The target is a nuclease from Thalassospira.

Target sequence: MNKGVRRSNPEEIIHRSVVQYLNCVLPAGVIFFHPANGGVRSKAEGGIFKALGVKAGTPDLVFILPGGRTAFAEIKGPNGSLSKTQKMFRDDALALGCAWVEVRSIDDMKDALTEWGILQ

Starting nanobody, numbered sequentially along the chain like the target: QVKLQQSGGGLVQPGGSLRLSCAASESLESFIMMGWYRQAPGNQRELVATIKLNGGIEYADSVKGRFTISRDNAKNTVYLQMNNLEPGDTAVYYCNLQRPDPDSILEDYWGQGTQVTVSS

Folding the sequences together gives this model.
């Protein structure tokens, strides 16, 4: 089967596809966004981002669900793994009663939305 | 292979109407987004209208109030009703359907294109 052309790293391709999927399937009353984490910068720029509240390990997607529930999705490529800061964030979020999921495909995202009661 | 067969279009006077059709070889319910794009000579392809699985409908500002996107799931067909046509609407119109493929990324399917010409 002839597949679409892959032109960038697999994680970015998955991330873009998941966002498009969400824009097409989420019902009214669900908010999601990608936190601007700043990426790799000079030391001076990194200090500015931290002073503004950028947090290491923050997942790629944050969801605000009906009832004020918070959920997170970390996008990973096929061979990606969680960093130490991502694992710490996950553990902290789960302890607070938030949902947290690792997403490697649109199917993973769909399963998460179903589990969260957003899709039937 | 999903196949999209477009029909409709043609030459019309300003103020006239046309309905474009896009028949899919598979159930429309397997797609998360359906839309119409157009391309005039010398221009890039631009969005005209979309309908999403969640019911969201969007129109380009230039066609709001004149064009209506709809679908008929029993016929696996997406429509674009174009009323009060203007010379600026002259273009090749393409239908686009989008869904996740087996590799769990989003795949686009395009129709062959239908010429619409609004004579002055």
């Amino acid at each position: 089967m002839n597949k679409g052309v892959r032109r960038s790293n697999p994680e970015e391709i998955i991330h873009r596809s998941v966002v498009q999927y969400l824009n097409c399937v989420l019902p009214a009353g669900v908010i999601f966004f990608h936190p601007a984490n700043g990426g790799v910068r000079s030391k001076a720029e990194g200090g500015i981002f931290k002073a503004l509240g950028v947090k290491a390990g923050t997942p790629d997607l944050v969801f605000i669900l009906p009832g004020g529930r918070t959920a997170f999705a970390e996008i990973k490529g096929p061979n990606g793994s969680l960093s130490k800061t991502q694992k710490m964030f996950r553990d902290d979020a789960l302890a607070l009663g938030c949902a947290w999921v690792e997403v490697r495909s649109i199917d993973d995202m769909k399963d998460a939305l179903t589990e969260w009661g957003i899709l039937q | 292979q999903v196949k999209l067969q477009q029909s409709g279009g043609g030459l019309v006077q300003p103020g006239g109407s046309l309905r474009l059709s896009c028949a899919a070889s598979e159930s429309l319910e397997s797609f998360i987004m359906m839309g119409w794009y157009r391309q005039a000579p010398g221009n890039q392809r631009e969005l005209v209208a979309t309908i999403k699985l969640n019911g969201g409908i969007e129109y380009a500002d230039s066609v709001k109030g004149r064009f209506t996107i709809s679908r008929d799931n029993a016929k696996n067909t997406v429509y674009l009703q174009m009323n009060n046509l203007e010379p600026g609407d002259t273009a090749v119109y393409y239908c686009n359907l989008q869904r996740p493929d087996p590799d769990s990324i989003l795949e686009d399917y395009w129709g062959q294109g239908t010429q619409v010409t609004v004579s002055s």

Nothing here comes from a binding measurement; every structure and outcome is a prediction.

We begin with K52->M + P102->E + S104->H, predicted to bind more loosely than the reference, our term for the best design so far. The binder's K52, in CDR2, rests against target C24. In CDR3, S104 touches target S105, while P102 has no lasting partner. The variant cannot be placed reliably on the target, so we cannot tell which substitution matters, and we keep the starting design.

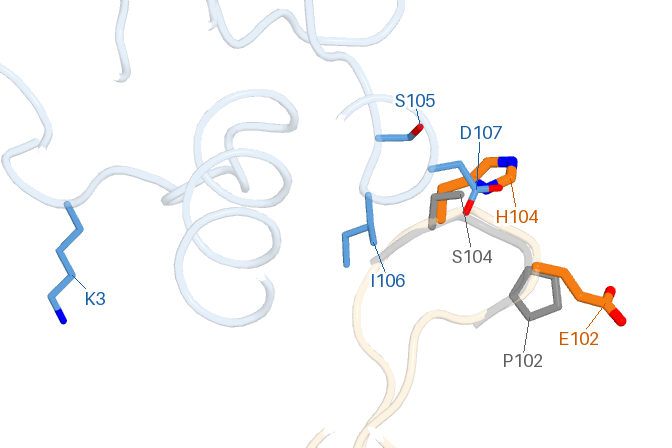
S104->H and P102->E near target S105, I106 and D107, with old side chains gray, new ones orange and target residues blue. Only one of the repeated predictions is pictured each time, with dashes for its possible hydrogen bonds; the text follows the consensus of the predictions, so the two can differ.

The binder bearing S104->D alone is expected to engage the target less tightly than the reference does. A small, neutral side chain beside target S105 becomes an acid, and the binding position turns uncertain. Perhaps the charge sits poorly so near target D107. The serine stays.

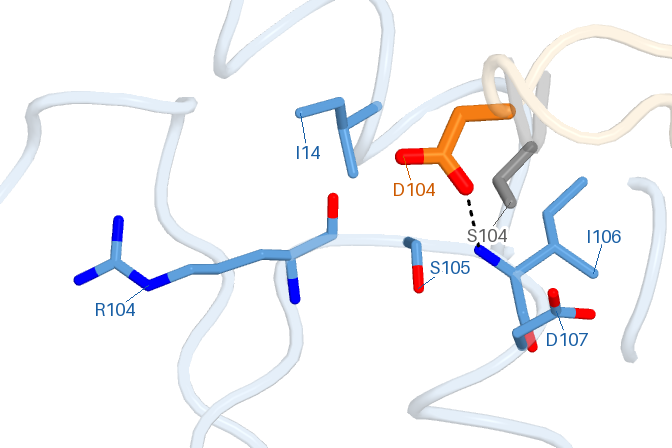
S104->D beside target I14, R104, S105, I106 and D107.

In step three, the N54->S + P102->F + E107->Q variant is predicted to show much weaker binding, and it finds no dependable placement. Binder P102 and E107 had no steady contacts to lose. N54, in CDR2, hydrogen-bonds to the backbone of target N23, C24 and L26, where a helix runs into a loop. Serine may be too short to do that, though three simultaneous changes leave the cause open.

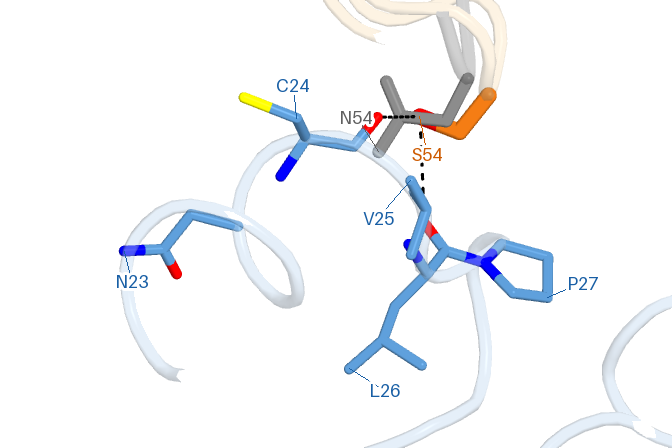
N54->S with target N23, C24, V25, L26 and P27.

After L53->F, the predicted affinity is far lower. This CDR2 leucine only grazes target C24 and V25. An aromatic ring offers more hydrophobic surface, but the variant has no convincing docked position, and the contacts do not tell us why. We stay with the starting design.

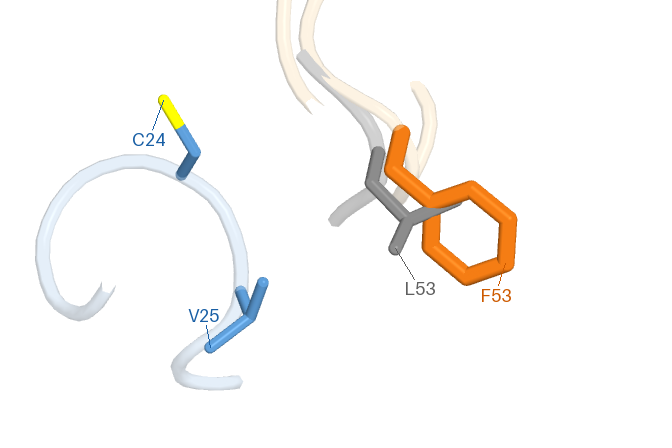
L53->F near target C24 and V25, with the variant laid onto the earlier design's pose.

Now to L106->Y in CDR3, which is predicted to bind the target more tightly. The leucine lay against target Q20 and I106. Tyrosine keeps those partners, touches S17 as well, and hydrogen-bonds to the backbone of target S17 and Y21. Binder S104 also changes partners: it leaves target S105, bonds to the I106 backbone, and uses its own backbone to bond to S17. A ring tipped with a hydroxyl seems to suit this partly polar, partly greasy patch. This design becomes the reference.

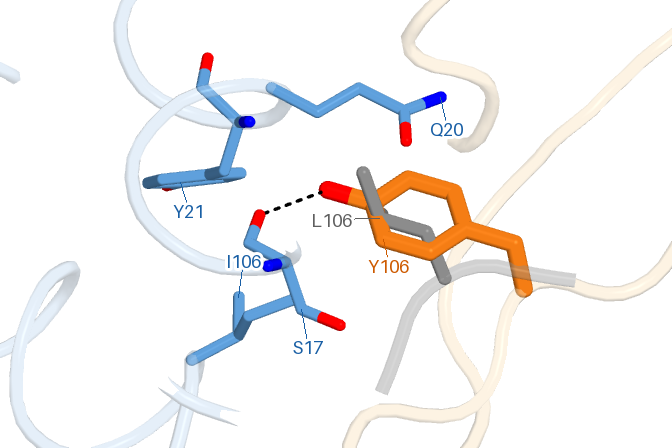
L106->Y among target S17, Q20, Y21 and I106.

The binder bearing P100->F, also in CDR3, is modelled to engage the target about as tightly as the reference does. Proline touched only target I106, whereas phenylalanine spreads across S17, Q20, Y21 and I106. But binder Q98 loses its hydrogen bond to target Q20, and binder S104 and Y106 lose theirs to S17. The gains and losses plausibly cancel, and the substitution is not carried forward.

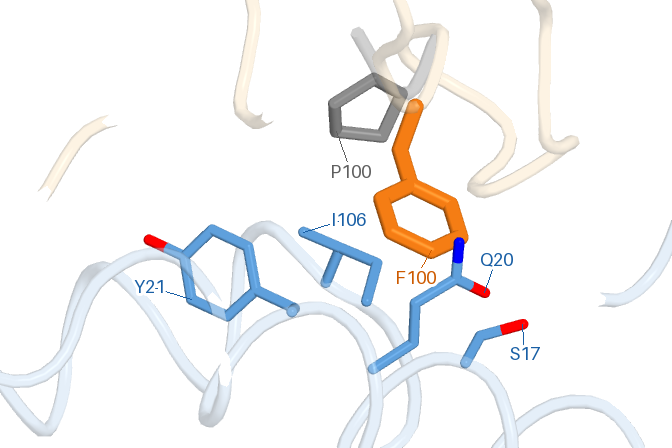
P100->F among target S17, Q20, Y21 and I106.

The D101->V + S104->Y + Y106->L variant is expected to show weaker binding than the reference. Binder position 101 has no steady contact before or after. The new Y104 reaches target I13, I14 and S105, but lacks the hydrogen bonds seen with serine. The restored L106 still lies against target S17, Q20 and I106, without the tyrosine's bonds to the helix backbone. The added hydrophobic contact apparently fails to repay those losses, so the reference holds.

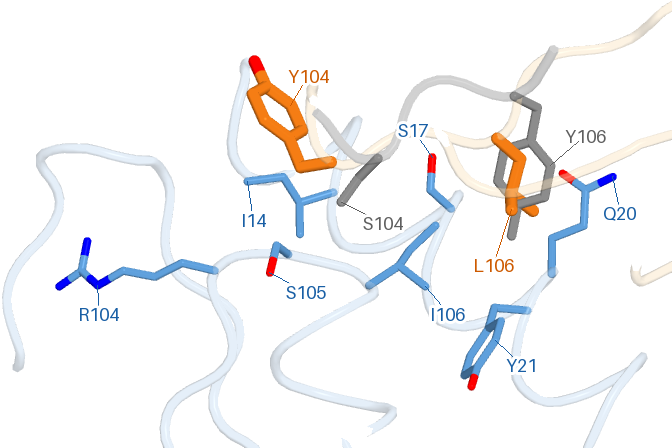
S104->Y and Y106->L with target I14, S17, Q20, Y21, S105 and I106.

After S104->Y on its own, the computed affinity is much lower. The residue keeps its backbone hydrogen bond to target S17, but loses both its bond to I106 and its contact with that side chain, and the binder shifts on the target. This time the ring makes no steady contact with target I13 or I14. It may be hard to accommodate while binder Y106 is in place.

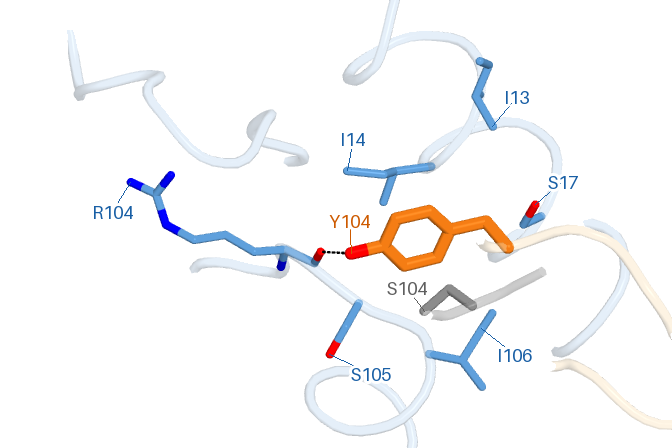
S104->Y near target I13, I14, S17, S105 and I106.

With I32->F + K52->L + P100->Y, the nanobody is predicted to bind far more loosely, and no trustworthy complex emerges. Binder I32, in CDR1, had been nestled against target Y21 and C24, with K52 against C24 and P100 against I106. The new rings might crowd each other around target Y21, but we cannot separate that from the loss of the lysine.

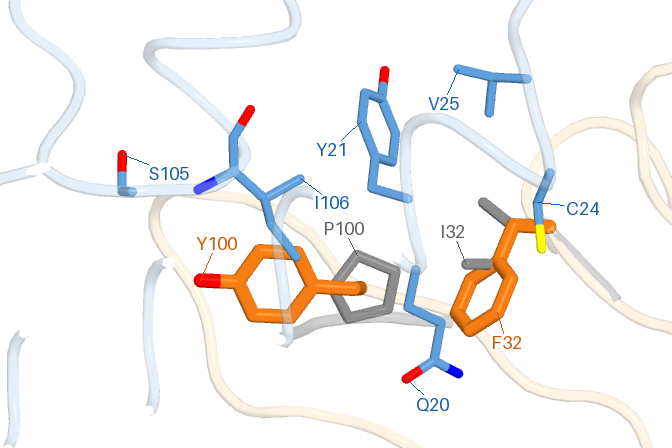
I32->F and P100->Y near target Q20, Y21, C24, V25 and I106, with the variant laid onto the earlier design's pose.

At step ten, the binder bearing Y106->P is expected to engage the target much less tightly, and its placement is unresolved. Proline has no hydroxyl for the backbone of target S17 and Y21, and little reach toward Q20 and I106. It also restricts the binder's backbone, which could distort CDR3. We keep the tyrosine.

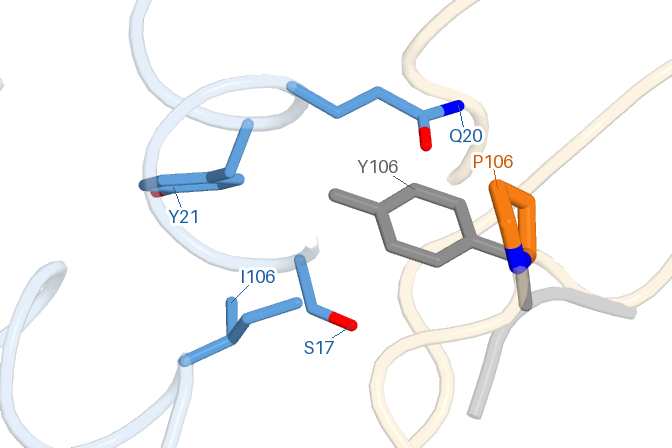
Y106->P by target S17, Q20, Y21 and I106, with the variant laid onto the earlier design's pose.

The D101->V variant is predicted to show binding on par with the reference. Neither aspartate nor valine holds a contact with the target here, which probably explains why removing the charge matters so little. It also suggests that the other substitutions drove the result of step seven. The reference is unchanged.

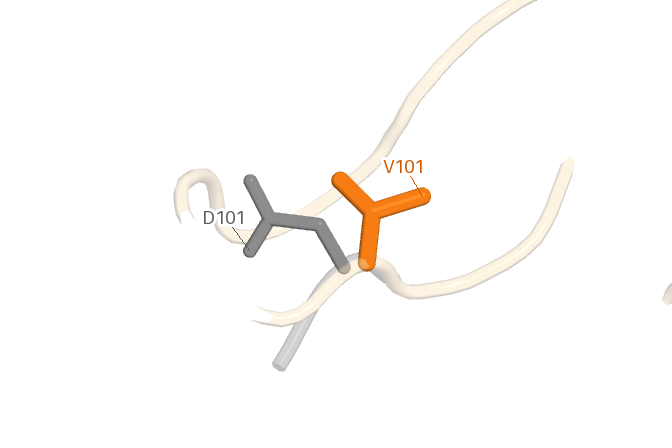
D101->V, with no target residue close enough to be drawn.

After L53->G, the predicted affinity is far lower, and the model cannot settle on a binding position. The leucine merely brushed target C24 and V25, so lost contact seems too small an explanation. Glycine may loosen the CDR2 turn that presents the neighbouring N54 to the target.

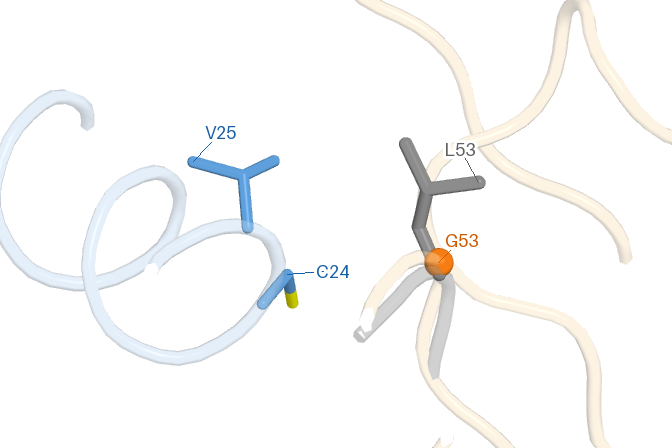
L53->G beside target C24 and V25.

Next comes I32->V + L53->D + N54->G, predicted to bind much more loosely, with no credible docked arrangement. Valine shortens the side chain that met target Y21 and C24. Aspartate brings a charge toward the hydrophobic C24 and V25. Glycine removes the amide that bonded to the target backbone around N23 to L26. Any of these could contribute, and none is kept.

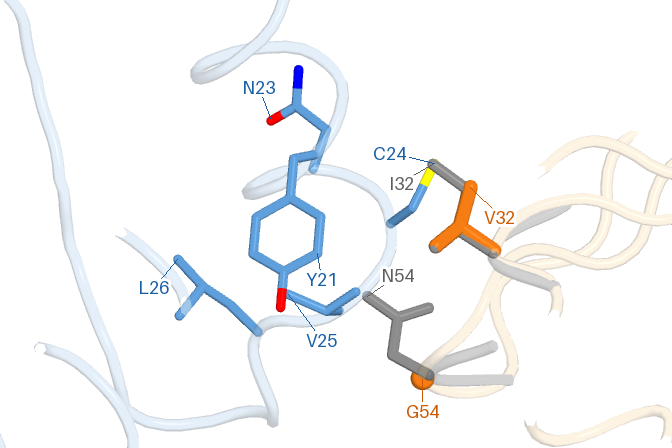
N54->G and I32->V near target Y21, N23, C24, V25 and L26, with the variant laid onto the earlier design's pose.

The binder bearing L53->F, now alongside Y106, is expected to engage the target more tightly than the reference does. Where leucine made only glancing contact, phenylalanine settles against target V25, and its backbone hydrogen-bonds to that of C24. Binder S104 gives up its backbone bond to target S17. Recall that the same substitution fared far worse in step four, where the only difference was leucine at binder position 106. Perhaps Y106 steadies the complex enough for the ring to find its place. This is our new reference.

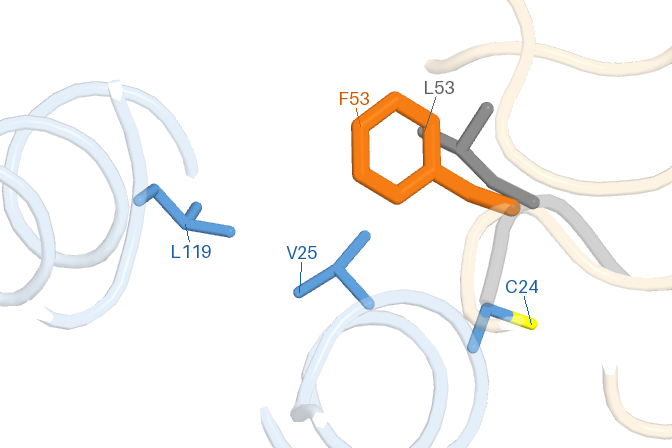
L53->F with target C24, V25 and L119.

The I32->L + N54->Q + P102->I variant is predicted to show much weaker binding, and its position on the target is left in doubt. Binder I32 had touched target Y21, C24 and V25, and P102 had skimmed D107. Leucine changes the branching at 32, and glutamine lengthens the amide's reach at 54. Bonds to a target backbone need precise geometry, so even that mild change is a suspect, although it is not tested alone.

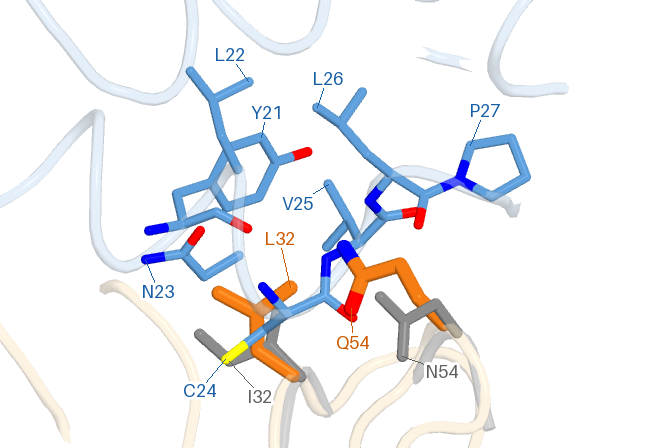
N54->Q and I32->L near target Y21, N23, C24, V25 and L26, with the variant laid onto the earlier design's pose.

After Y106->P, this time with F53 present, the computed affinity is again far lower. The tyrosine was bonding to target S17 and Y21 and leaning on Q20 and I106, and with proline we get no reliable complex. The phenylalanine in CDR2 evidently cannot compensate, and the reference stands.

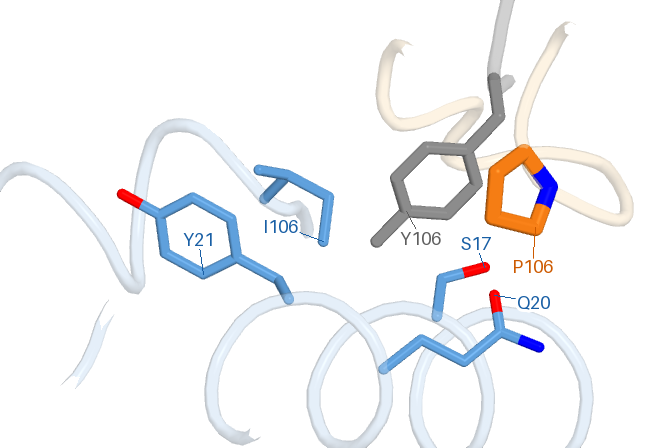
Y106->P with target S17, Q20, Y21 and I106.

Now take P100->F + S104->Y + Y106->L, predicted to bind the target more tightly. Binder F100 extends from target I106 across S17, Q20 and Y21, the patch that Y106 had covered, while L106 retreats to a faint touch on Q20. Binder Y104 leaves target I106 to lie against I13 and I14, with its backbone bonded to S17. Binder Q98 loses its bond to target Q20, but P102 gains backbone-to-backbone hydrogen bonds with target I106 and D107. It looks as though F100 takes over the tyrosine's patch and lets CDR3 resettle. The credit belongs to the combination, and we carry it forward.

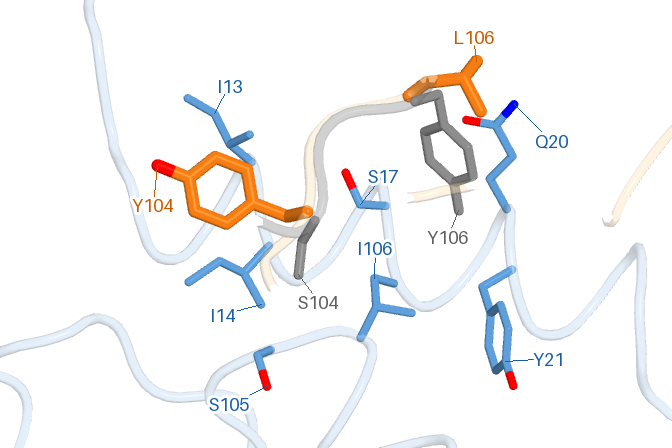
S104->Y and Y106->L with target I13, I14, S17, Q20, Y21 and I106.

That gives us the best design overall. It differs from the start by L53->F + P100->F + S104->Y, with position 106 back at leucine. It is predicted to bind far better than the starting nanobody, though the modelled interface is only moderately certain.

Final sequence: QVKLQQSGGGLVQPGGSLRLSCAASESLESFIMMGWYRQAPGNQRELVATIKFNGGIEYADSVKGRFTISRDNAKNTVYLQMNNLEPGDTAVYYCNLQRFDPDYILEDYWGQGTQVTVSS

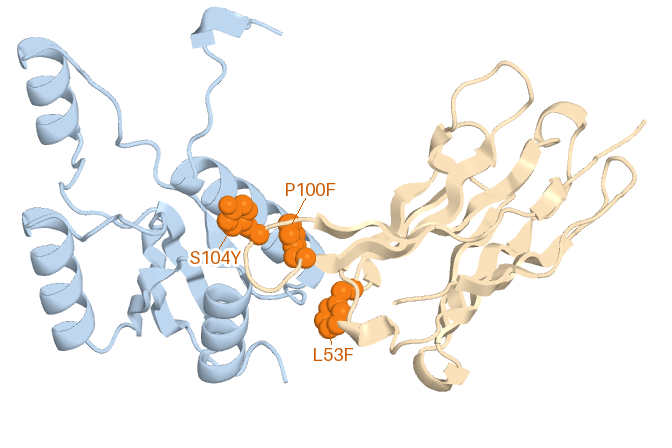
The whole final complex, with the target pale blue, the binder pale orange and the side chains that differ from the start as orange spheres.

So what does this target want? Around target C24 and V25, the predictions favor hydrophobic contact from binder I32 and F53, with K52 resting alongside and N54 bonding to the exposed backbone of target N23, C24 and L26. Every variant that changed 32, 52 or 54 fared worse, although always in company with other substitutions.

Over target S17, Q20, Y21 and I106, they favor an aromatic ring from CDR3, either Y106 or F100; having both brought no clear gain. In the final arrangement, binder Y104 covers target I13 and I14, the backbone of P102 bonds to target I106 and D107, and that of D103 bonds to I106. Position 101 accepts aspartate or valine.

The predictions argue against glycine at binder position 53, proline at 106 and, at least in the starting design, aspartate at 104. They also warn against judging a ring in isolation: F53 paid off only once CDR3 had changed, and Y104 only in a design that also carried F53, F100 and L106.